Replacements in an antibody Fv directed at an aromatic ring hydroxylase

Target, an aromatic ring hydroxylase or possibly one domain of it: MIDLDEVRERLKEVFDPEIGINVVDLGLIYVIEETEQGTVHVEMTMTTPGCPAHDTLSQSVEWAAAHATGVSMVYVDVVWDPPWTPECMSEEARAQLRI

Starting Fv: VH: EVKLVESGGGLVKPGGSLKLSCAASGFTFSDYFMSWVRQTPEKRLEWVATINDGGSNTYSLDSVKGRFTFFRDNARNTLYLQMSSLRSEDTAMYFCSRFNIVESLDYWGQGTLVTVSS VL: DVLMTQTPLSLPVGLGDQASISCRSSQSLLQSNGDNALEWYLQKPGQSPKLLIYKASNRASGVPDRFSGSGSGTDFTLKISRVEAEDLGVYYCFQAYFLPPTFGGGTKLEIK

The two are predicted to dock like this:
């Protein structure tokens, strides 16, 4: 059984290259779940639709999740609904941007 | 015993293509991520790519994205690297290696040499 | 990218001497479970690299106990208690915790 809190902590080490805040605090991670033994599904979005860096960011999320204990397979789905807004950010992330 | 044997290297001109193969034996190939690592003439080691155990996900250097395609055939216990638009800086000894998150690159093949030269 | 800096670049030793090789990472490799995601490899002349140490301090199968790894976070050390001729070659540190995985520049262990 995968520890999904460990997966989430790993994802806090993945940073959006435009904003410089990790994907969890930015509110980009919508779902983290174990769909079958050893398989993690991550549903995420991006701050800017059509950004050329979004494939790289989703791959970094996938790589980070794969390093959590007991994970053998990771699926990352990039979704656009609901759209991301700055209100998705944590209070810590807003403090870093002073907004 | 774990054994990895690369093949398919050679001399190509810039802009050319090569397909590398890595034949695996001595372990359940479909249970492992597999990686390509290259060693430049200056003896610098550079990770190139990793592919997950099912072949559905690949991770690679930005400098090779769009030029190199990584895939595996689990029924034939073989890892592949299709190279295109080759550049002189791609000249290296290419190793395949077995990867897992505990030991990282735990077994390596002998390598296959790719030389990109006019 | 995580920069892996090894020192020294070349390490002349006498057979039977102790040797110590340093690796410094530009980001912490300490995982939340307490493991350090740092590997050491040895490439002997004319051979492919071979895993020596994983997770900073664990010897891979078949590696003699004269090899030991230590360190945490950003600073790591590989020690060889009594260098033998078969230990000569280039030592590389490596991390695969962050994408892209990166190697150190290598430390050549050679006869003085």
């Amino acid at each position: 059984m995968i520890d999904l809190d460990e997966v989430r902590e790993r994802l806090k080490e993945v940073f959006d290259p435009e904003i410089g805040i990790n994907v969890v605090d930015l509110g980009l991670i919508y779902v983290i779940e174990e769909t079958e033994q050893g398989t993690v599904h991550v549903e995420m979005t991006m701050t800017t639709p059509g950004c050329p860096a979004h494939d790289t960011l989703s791959q970094s999320v996938e790589w980070a999740a794969a390093h959590a204990t007991g994970v053998s397979m990771v699926y990352v789905d990039v979704v656009w609904d609901p759209p991301w807004t700055p209100e998705c950010m944590s209070e810590e992330a807003r403090a870093q941007l002073r907004i | 015993e774990v054994k990895l044997v690369e093949s398919g290297g050679g001399l190509v001109k810039p802009g050319g293509s090569l397909k590398l193969s890595c034949a695996a034996s001595g372990f359940t190939f479909s249970d492992y991520f597999m990686s390509w690592v290259r060693q430049t003439p200056e003896k610098r080691l550079e990770w190139v790519a990793t592919i997950n155990d099912g072949g559905s996900n690949t991770y690679s250097l930005d400098s090779v994205k769009g030029r190199f395609t990584f895939f595996r055939d689990n029924a034939r216990n073989t890892l592949y690297l299709q190279m295109s638009s080759l550049r002189s800086e791609d000249t290296a000894m290419y190793f395949c290696s077995r990867f897992n998150i505990v030991e990282s690159l735990d077994y390596w093949g002998q390598g296959t040499l790719v030389t990109v030269s006019s | 990218d995580v920069l892996m800096t090894q020192t020294p670049l070349s390490l002349p030793v006498g057979l039977g001497d102790q040797a110590s090789i340093s690796c410094r990472s530009s980001q912490s490799l300490l995982q939340s479970n307490g493991d350090n995601a740092l590997e050491w490899y040895l490439q002997k002349p004319g051979q492919s690299p071979k895993l020596l140490i994983y997770k900073a301090s664990n010897r891979a199968s078949g590696v003699p106990d004269r090899f030991s790894g230590s360190g945490s976070g950003t600073d790591f050390t590989l020690k060889i208690s009594r260098v033998e001729a078969e230990d000569l070659g280039v030592y590389y540190c490596f991390q695969a915790y962050f994408l892209p995985p990166t190697f150190g520049g290598g430390t050549k262990l050679e006869i003085k």

The site comprised helical residues Glu9, Arg10 and Glu13, a second helical stretch from Gln59 to His67 that included Glu62, Trp63 and Ala66, and the loop and strand from Val71 to Val74. Target residues carry no prefix, whereas antibody residues are marked H: (heavy) or L: (light) and numbered sequentially along each chain. All structures and outcomes came from computational prediction, and real binding may differ. Each mutant was compared with its parent, the best design up to that point.

The first mutant combined L:A96W and L:L99R in CDR-L3. The backbone of L:Ala96 had hydrogen-bonded to Trp63 and His67, and L:Leu99 had rested against Trp63. Under these replacements, predicted affinity fell sharply. The mutant could not be placed reliably on the target. A bulky indole may have crowded the backbone bonds, or arginine may have suited the nonpolar contact poorly.

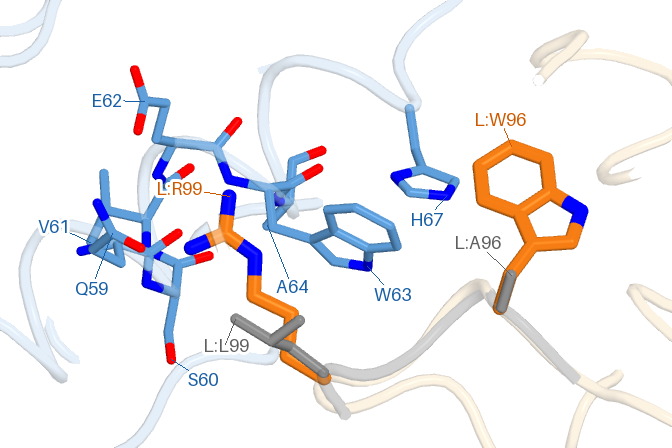
L:A96W and L:L99R overlaid on the parent's pose near Gln59, Trp63 and His67, with old side chains gray, new ones orange and target residues blue. Only one of the repeated predictions is pictured each time, with dashes for its possible hydrogen bonds; the description keeps to bonds found in a majority of the models.

Next came H:D53I, L:A96I and L:P101N. H:Asp53 in CDR-H2 had grazed Met73, while L:Ala96 and L:Pro101 had both met Trp63. The binder bearing them was predicted to hold the target far less well than the parent. Its position was uncertain, but branching at L:96 or the loss of proline's rigid ring could have distorted CDR-L3.

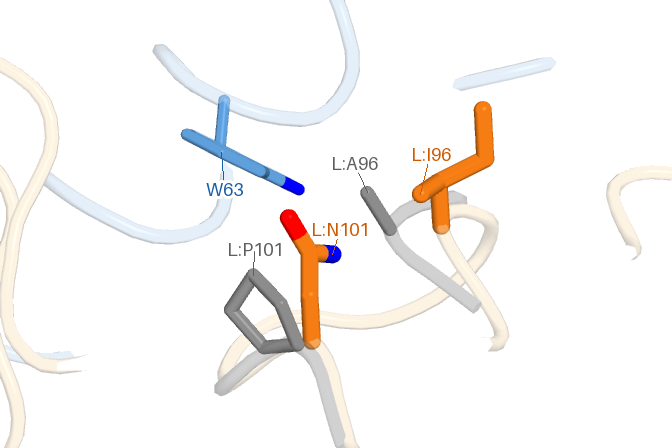
L:A96I and L:P101N overlaid on the parent's pose beside Trp63.

L:A96K was then paired with L:Y97P, replacing the alanine and a neighboring tyrosine that had lain against Arg10 and Glu13 and hydrogen-bonded to both. The pair counted as a large loss for predicted binding. No dependable complex emerged. Proline lacks tyrosine's hydroxyl and restricts the backbone, although the long, charged lysine could equally have been responsible.

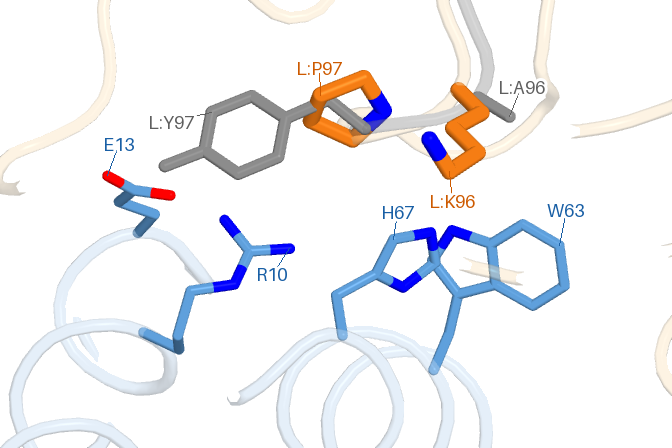
L:A96K and L:Y97P overlaid on the parent's pose with Arg10, Glu13, Trp63 and His67.

Another mutant joined L:A96L to L:F98T. Beside the alanine's backbone bonds, L:Phe98 had made only marginal contact with Glu13 and Trp63. With these replacements, computed affinity dropped steeply. The binding mode was again unresolved. All the mutants so far had put a large side chain at L:96, suggesting limited room, though none had changed it alone.

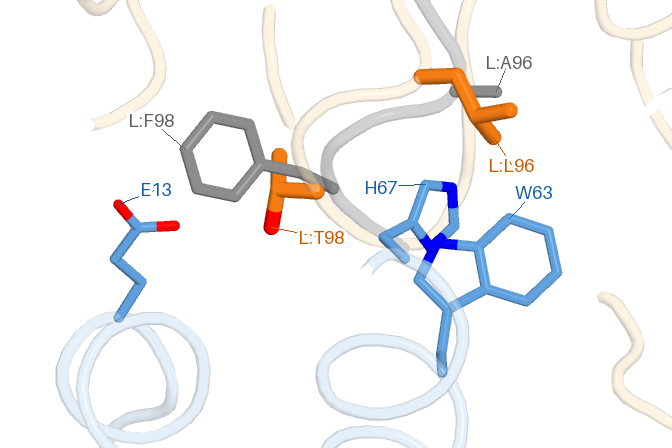
L:A96L and L:F98T overlaid on the parent's pose with Glu13, Trp63 and His67.

H:D53P, H:I101Y and L:A37L were introduced together. H:Asp53 had brushed Met73, H:Ile101 in CDR-H3 had lain against Ala66 and His67, and L:Ala37 in CDR-L1 had lacked any steady contact. This binder was predicted to grip better than the parent, and it became the new parent. H:Tyr101 reached Trp63 as well as Ala66 and His67, L:Leu37 met His67, and H:Pro53 still only skimmed Met73. Fuller coverage of the helix probably helped, though the credit could not be divided.

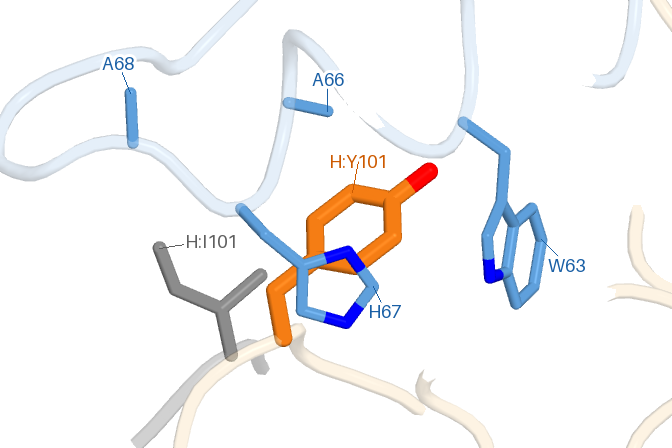
H:I101Y beside Trp63, Ala66 and His67.

The following mutant carried H:Y59L and L:L99I. H:Tyr59 in CDR-H2 had lain across Gln59, Glu62 and Trp63 and hydrogen-bonded to Glu62, while L:Leu99 had touched Gln59 and Trp63. The combination was a major setback for predicted binding. No trustworthy placement was found. Leucine offers neither a flat ring nor a hydrogen-bond donor, and both may have mattered at H:59.

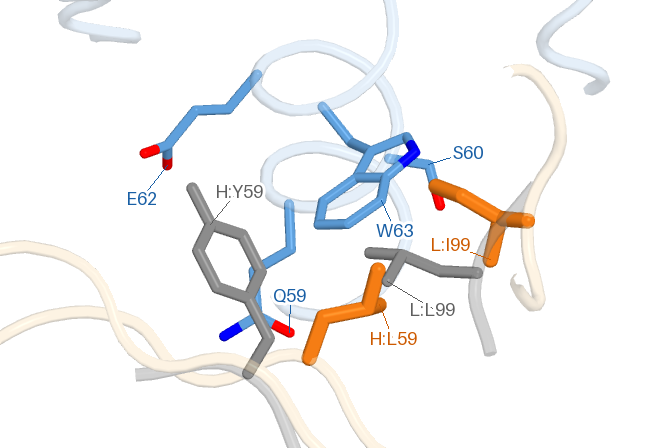
H:Y59L and L:L99I near Gln59, Glu62 and Trp63.

H:Y59R and L:L37S replaced the same tyrosine and the leucine touching His67. Under this pair, expected affinity declined greatly. The complex could not be modelled with confidence. Arginine might in principle have paired with Glu62, but its flexible chain may have been a poor substitute for the ring, and serine removed nonpolar surface beside His67.

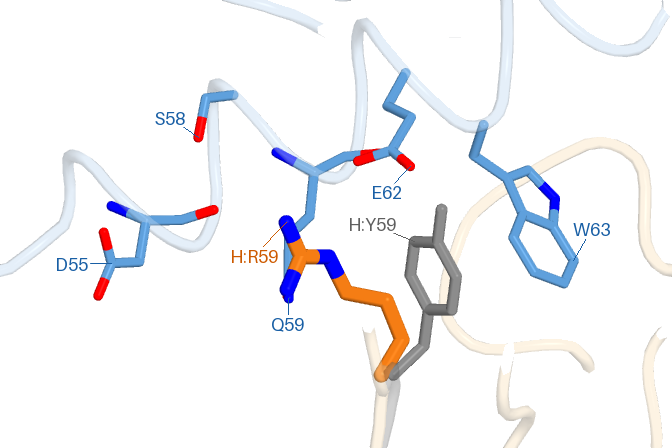
H:Y59R overlaid on the parent's pose near Gln59, Glu62 and Trp63.

H:Y59T was combined with L:S32D, which replaced a CDR-L1 serine hydrogen-bonded to Arg10. The binder bearing both was predicted to attach much more weakly than the parent. H:Thr59 kept tyrosine's contact with Gln59 but lost Glu62 and Trp63, although H:Asn57 now leaned on Glu62. L:Asp32 formed a salt bridge with Arg10 yet lay close to Glu9 and Glu13, so repulsion may have compounded the loss of the ring.

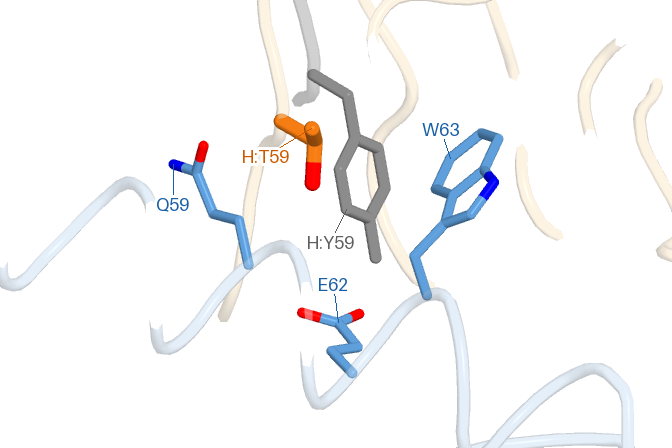
H:Y59T with Gln59, Glu62 and Trp63.

H:Y59W and L:L99I again changed the tyrosine bonded to Glu62 and the leucine against Gln59 and Trp63. The pair was roughly neutral for predicted binding, and the parent was retained. H:Trp59 hydrogen-bonded to Glu62 and covered Glu62, Trp63 and Ala66. Both new residues lost Gln59, and H:Tyr101 lost Trp63, which L:Ile99 kept. This mutant differed from the H:Y59L mutant only at H:59, pointing to a preference there for an aromatic ring able to donate a hydrogen bond.

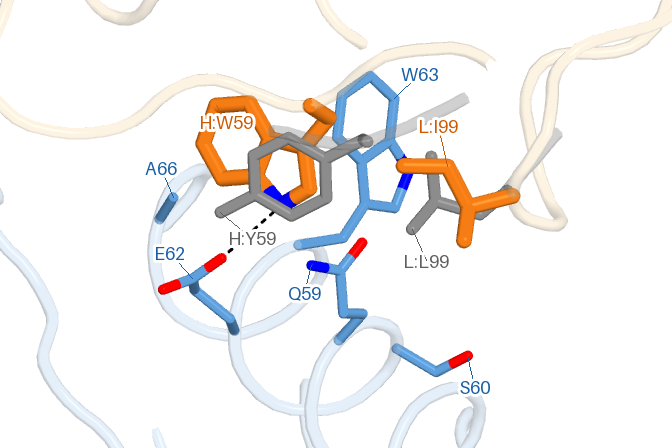
H:Y59W and L:L99I among Gln59, Glu62, Trp63 and Ala66.

H:T58V and H:Y101F each removed a hydroxyl group. H:Thr58 had bonded to Gln59 through its backbone, and H:Tyr101 had covered Trp63, Ala66 and His67. Under these replacements, predicted affinity rose sharply, and the mutant became the parent. Both positions kept their contacts, and H:Phe33 gained one with Ser72. Shedding hydroxyls that had no target partner may have lowered the cost of burial, but the contacts scarcely explained so large a gain.

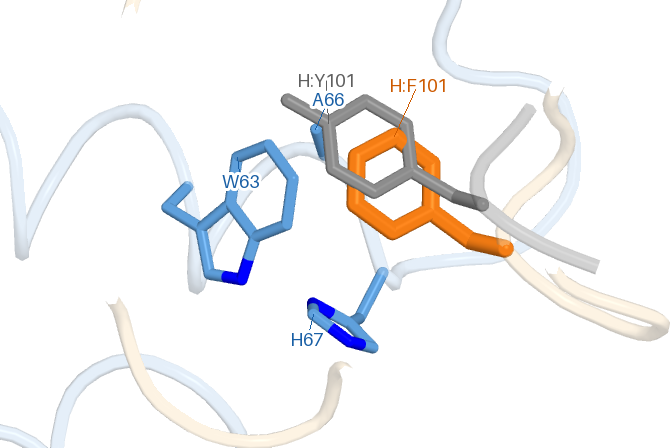
H:Y101F against Trp63, Ala66 and His67.

H:Y59Q and L:L99N put amides in place of the tyrosine at Glu62 and the leucine at Gln59, both of which had touched Trp63. This binder was expected to hold far less tightly than the parent. Its position on the target was indeterminate. Glutamine can donate a hydrogen bond, but neither amide was likely to replace the nonpolar surface against Trp63.

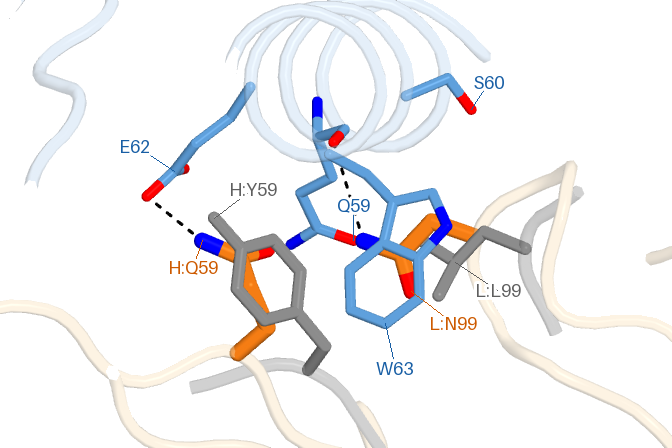
H:Y59Q and L:L99N near Gln59, Glu62 and Trp63.

H:N100D was made together with L:Y97L. H:Asn100 in CDR-H3 had made no steady target contact, while L:Tyr97 had rested on Glu13 and hydrogen-bonded to it. The pair was a gain for predicted binding and was carried forward. H:Asp100 also stayed clear of the target, and L:Leu97 only brushed Glu13, Trp63 and His67. Elsewhere, hydrogen bonds formed from H:Asn52 to the Ser72 backbone, H:Lys65 to Gln59 and L:Ser32 to Glu9, while H:Tyr59 lost Gln59. The benefit may therefore have come indirectly, from a small resettling of the Fv.

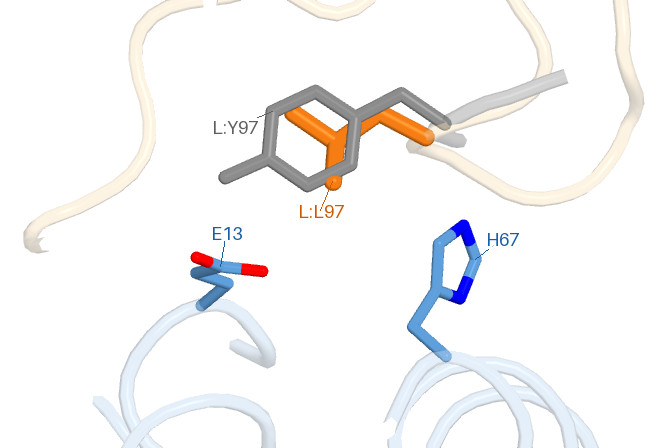
L:Y97L with Glu13 and His67.

H:P53D and H:F101I restored two starting residues. H:Pro53 by now lay against Ser72, and H:Phe101 spanned Trp63, Ala66 and His67. Under the reversions, computed affinity fell a long way. H:Asp53 still met Ser72, but H:Ile101 touched only His67, and L:Gln31 lost Arg10. New contacts from H:Phe33 to Ala66, H:Ser56 to Met73 and H:Phe99 to His67 apparently could not compensate for the missing ring, the less rigid CDR-H2, or both.

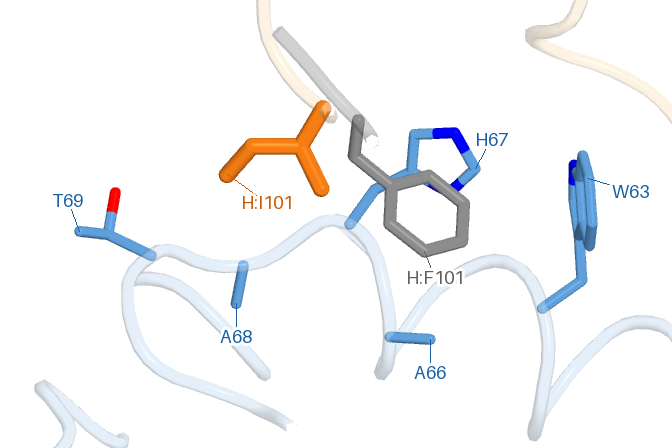
H:F101I near Trp63, Ala66 and His67.

H:N57S and L:L37F replaced a CDR-H2 asparagine hydrogen-bonded to the Val74 backbone and a leucine that now only skimmed His67. The binder bearing them was predicted to bind less well than the parent. H:Ser57 bonded to Glu62 instead, and L:Phe37 met Arg10 and His67. Further contacts formed with Arg10, Gln59 and His67, but H:Phe33, H:Asn52 and H:Pro53 all lost Ser72. Release of the target's loop and strand probably outweighed the gains on its helices.

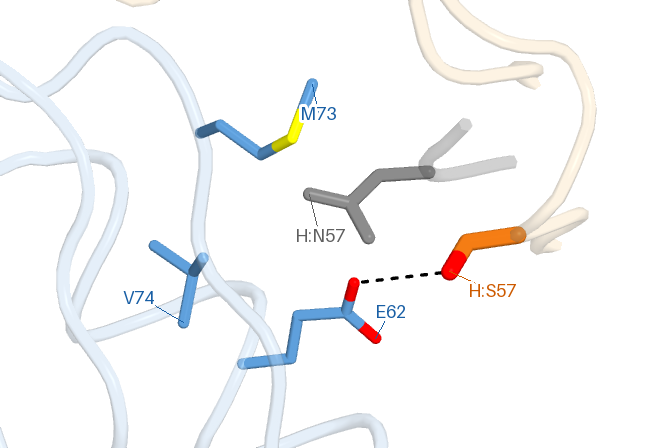
H:N57S with Glu62, Met73 and Val74.

H:V58S and L:A96N changed two residues that had bonded through their backbones, the first to Gln59 and the second to Trp63 and His67. The pair was about neutral for predicted binding and was not kept. L:Asn96 preserved the backbone bonds and added a side-chain bond to His67, whereas H:Ser58 only grazed Gln59. H:Asn57 gained Met73, and L:Gln31 moved from Arg10 to Glu13. Gains and losses may have cancelled, and L:96 evidently had room for a compact polar group.

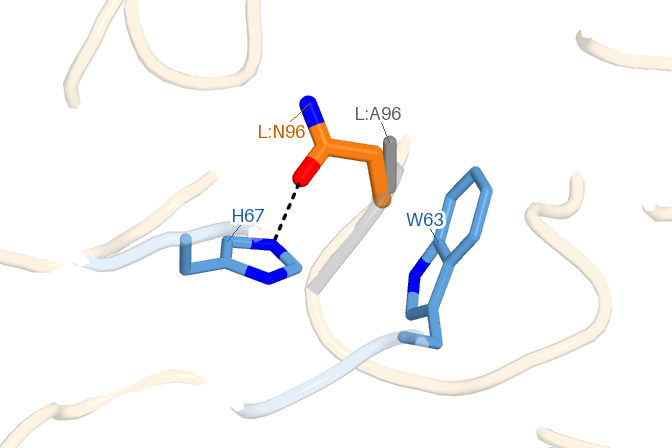
L:A96N beside Trp63 and His67.

H:P53I, H:Y59V and H:F101W replaced the proline at Ser72, the tyrosine at Glu62 and Trp63, and the phenylalanine over Trp63, Ala66 and His67. With these replacements, modelled affinity decreased greatly. H:Trp101 kept the ring's contacts and H:Ile53 touched Ser72 and Met73, but H:Val59 met only Gln59 and Trp63. H:Asn57 switched from Val74 to Glu62, H:Phe33 lost Ser72, and L:Gln31 lost Arg10. Removing the tyrosine was a plausible cause, so tryptophan at H:101 could not be judged separately.

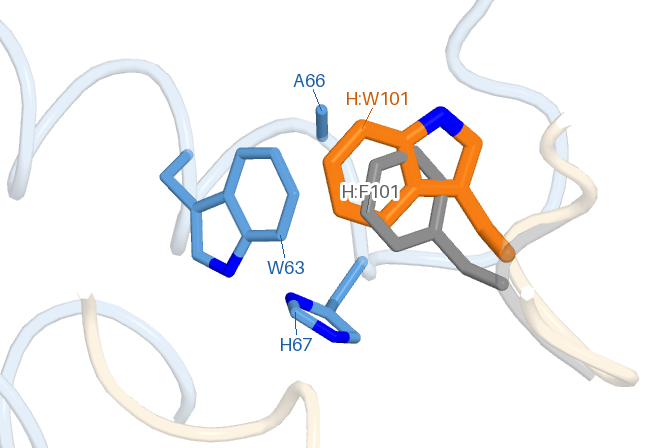
H:F101W against Trp63, Ala66 and His67.

H:F101M, L:N33H and L:L99W replaced the same phenylalanine, a CDR-L1 asparagine grazing Arg10, and the leucine against Gln59 and Trp63. This binder was predicted to adhere far more weakly than the parent. H:Met101 kept Ala66 and His67 but lost Trp63, L:His33 made no steady contact, and L:Trp99 added Ser60. H:Asn57 gained a bond to Glu62, while L:Ser32 lost its bonds to Glu9 and Arg10. The missing ring at H:101 or the extra bulk at L:99 may have unsettled the fit.

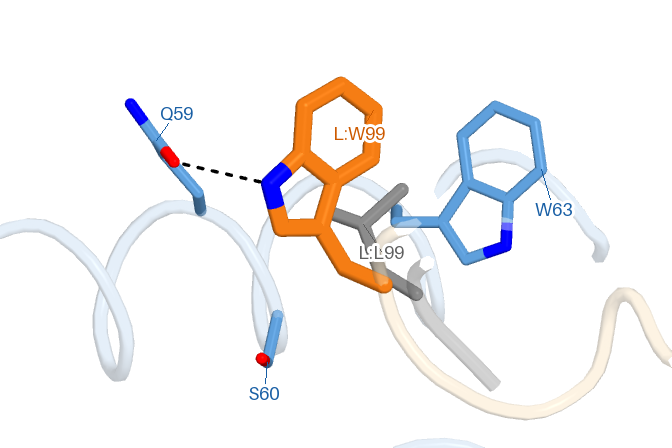
L:L99W with Gln59, Ser60 and Trp63.

The best design overall carried H:D53P, H:T58V, H:N100D, H:I101F, L:A37L and L:Y97L. It was predicted to bind far better than the starting Fv, with a confidently modelled interface.

Final Fv: VH: EVKLVESGGGLVKPGGSLKLSCAASGFTFSDYFMSWVRQTPEKRLEWVATINPGGSNVYSLDSVKGRFTFFRDNARNTLYLQMSSLRSEDTAMYFCSRFDFVESLDYWGQGTLVTVSS VL: DVLMTQTPLSLPVGLGDQASISCRSSQSLLQSNGDNLLEWYLQKPGQSPKLLIYKASNRASGVPDRFSGSGSGTDFTLKISRVEAEDLGVYYCFQALFLPPTFGGGTKLEIK

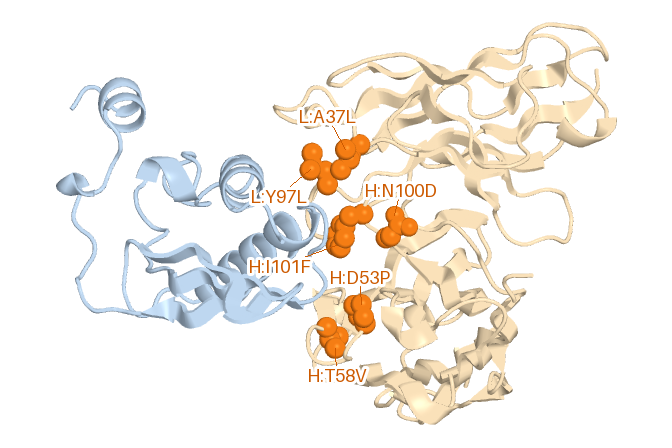
The whole final complex, with the target pale blue, the binder pale orange and side chains differing from the start as orange spheres.

The predictions favored a largely nonpolar enclosure of Trp63, built from H:Thr50, H:Tyr59, H:Phe99, H:Phe101, L:Leu99 and L:Pro101. Position H:59 called for an aromatic hydrogen-bond donor to Glu62, either tyrosine or tryptophan. Position H:101 favored a ring spanning Trp63, Ala66 and His67, with phenylalanine in the best design. Leucine or isoleucine suited L:99, and alanine or asparagine preserved the backbone bonds at L:96. Around this core, the favored design held Ser72 with H:Phe33, H:Asn52 and H:Pro53, Val74 with H:Asn57, Gln59 with the H:Val58 backbone and H:Lys65, and Glu9 and Arg10 with the neutral L:Ser32.

The predictions disfavored nonaromatic residues at H:59 or H:101, large side chains at L:96, polar or bulky ones at L:99, added negative charge beside Glu9 and Glu13, and changes that released Ser72. Because every mutant carried several replacements, these preferences remained inferences from combinations.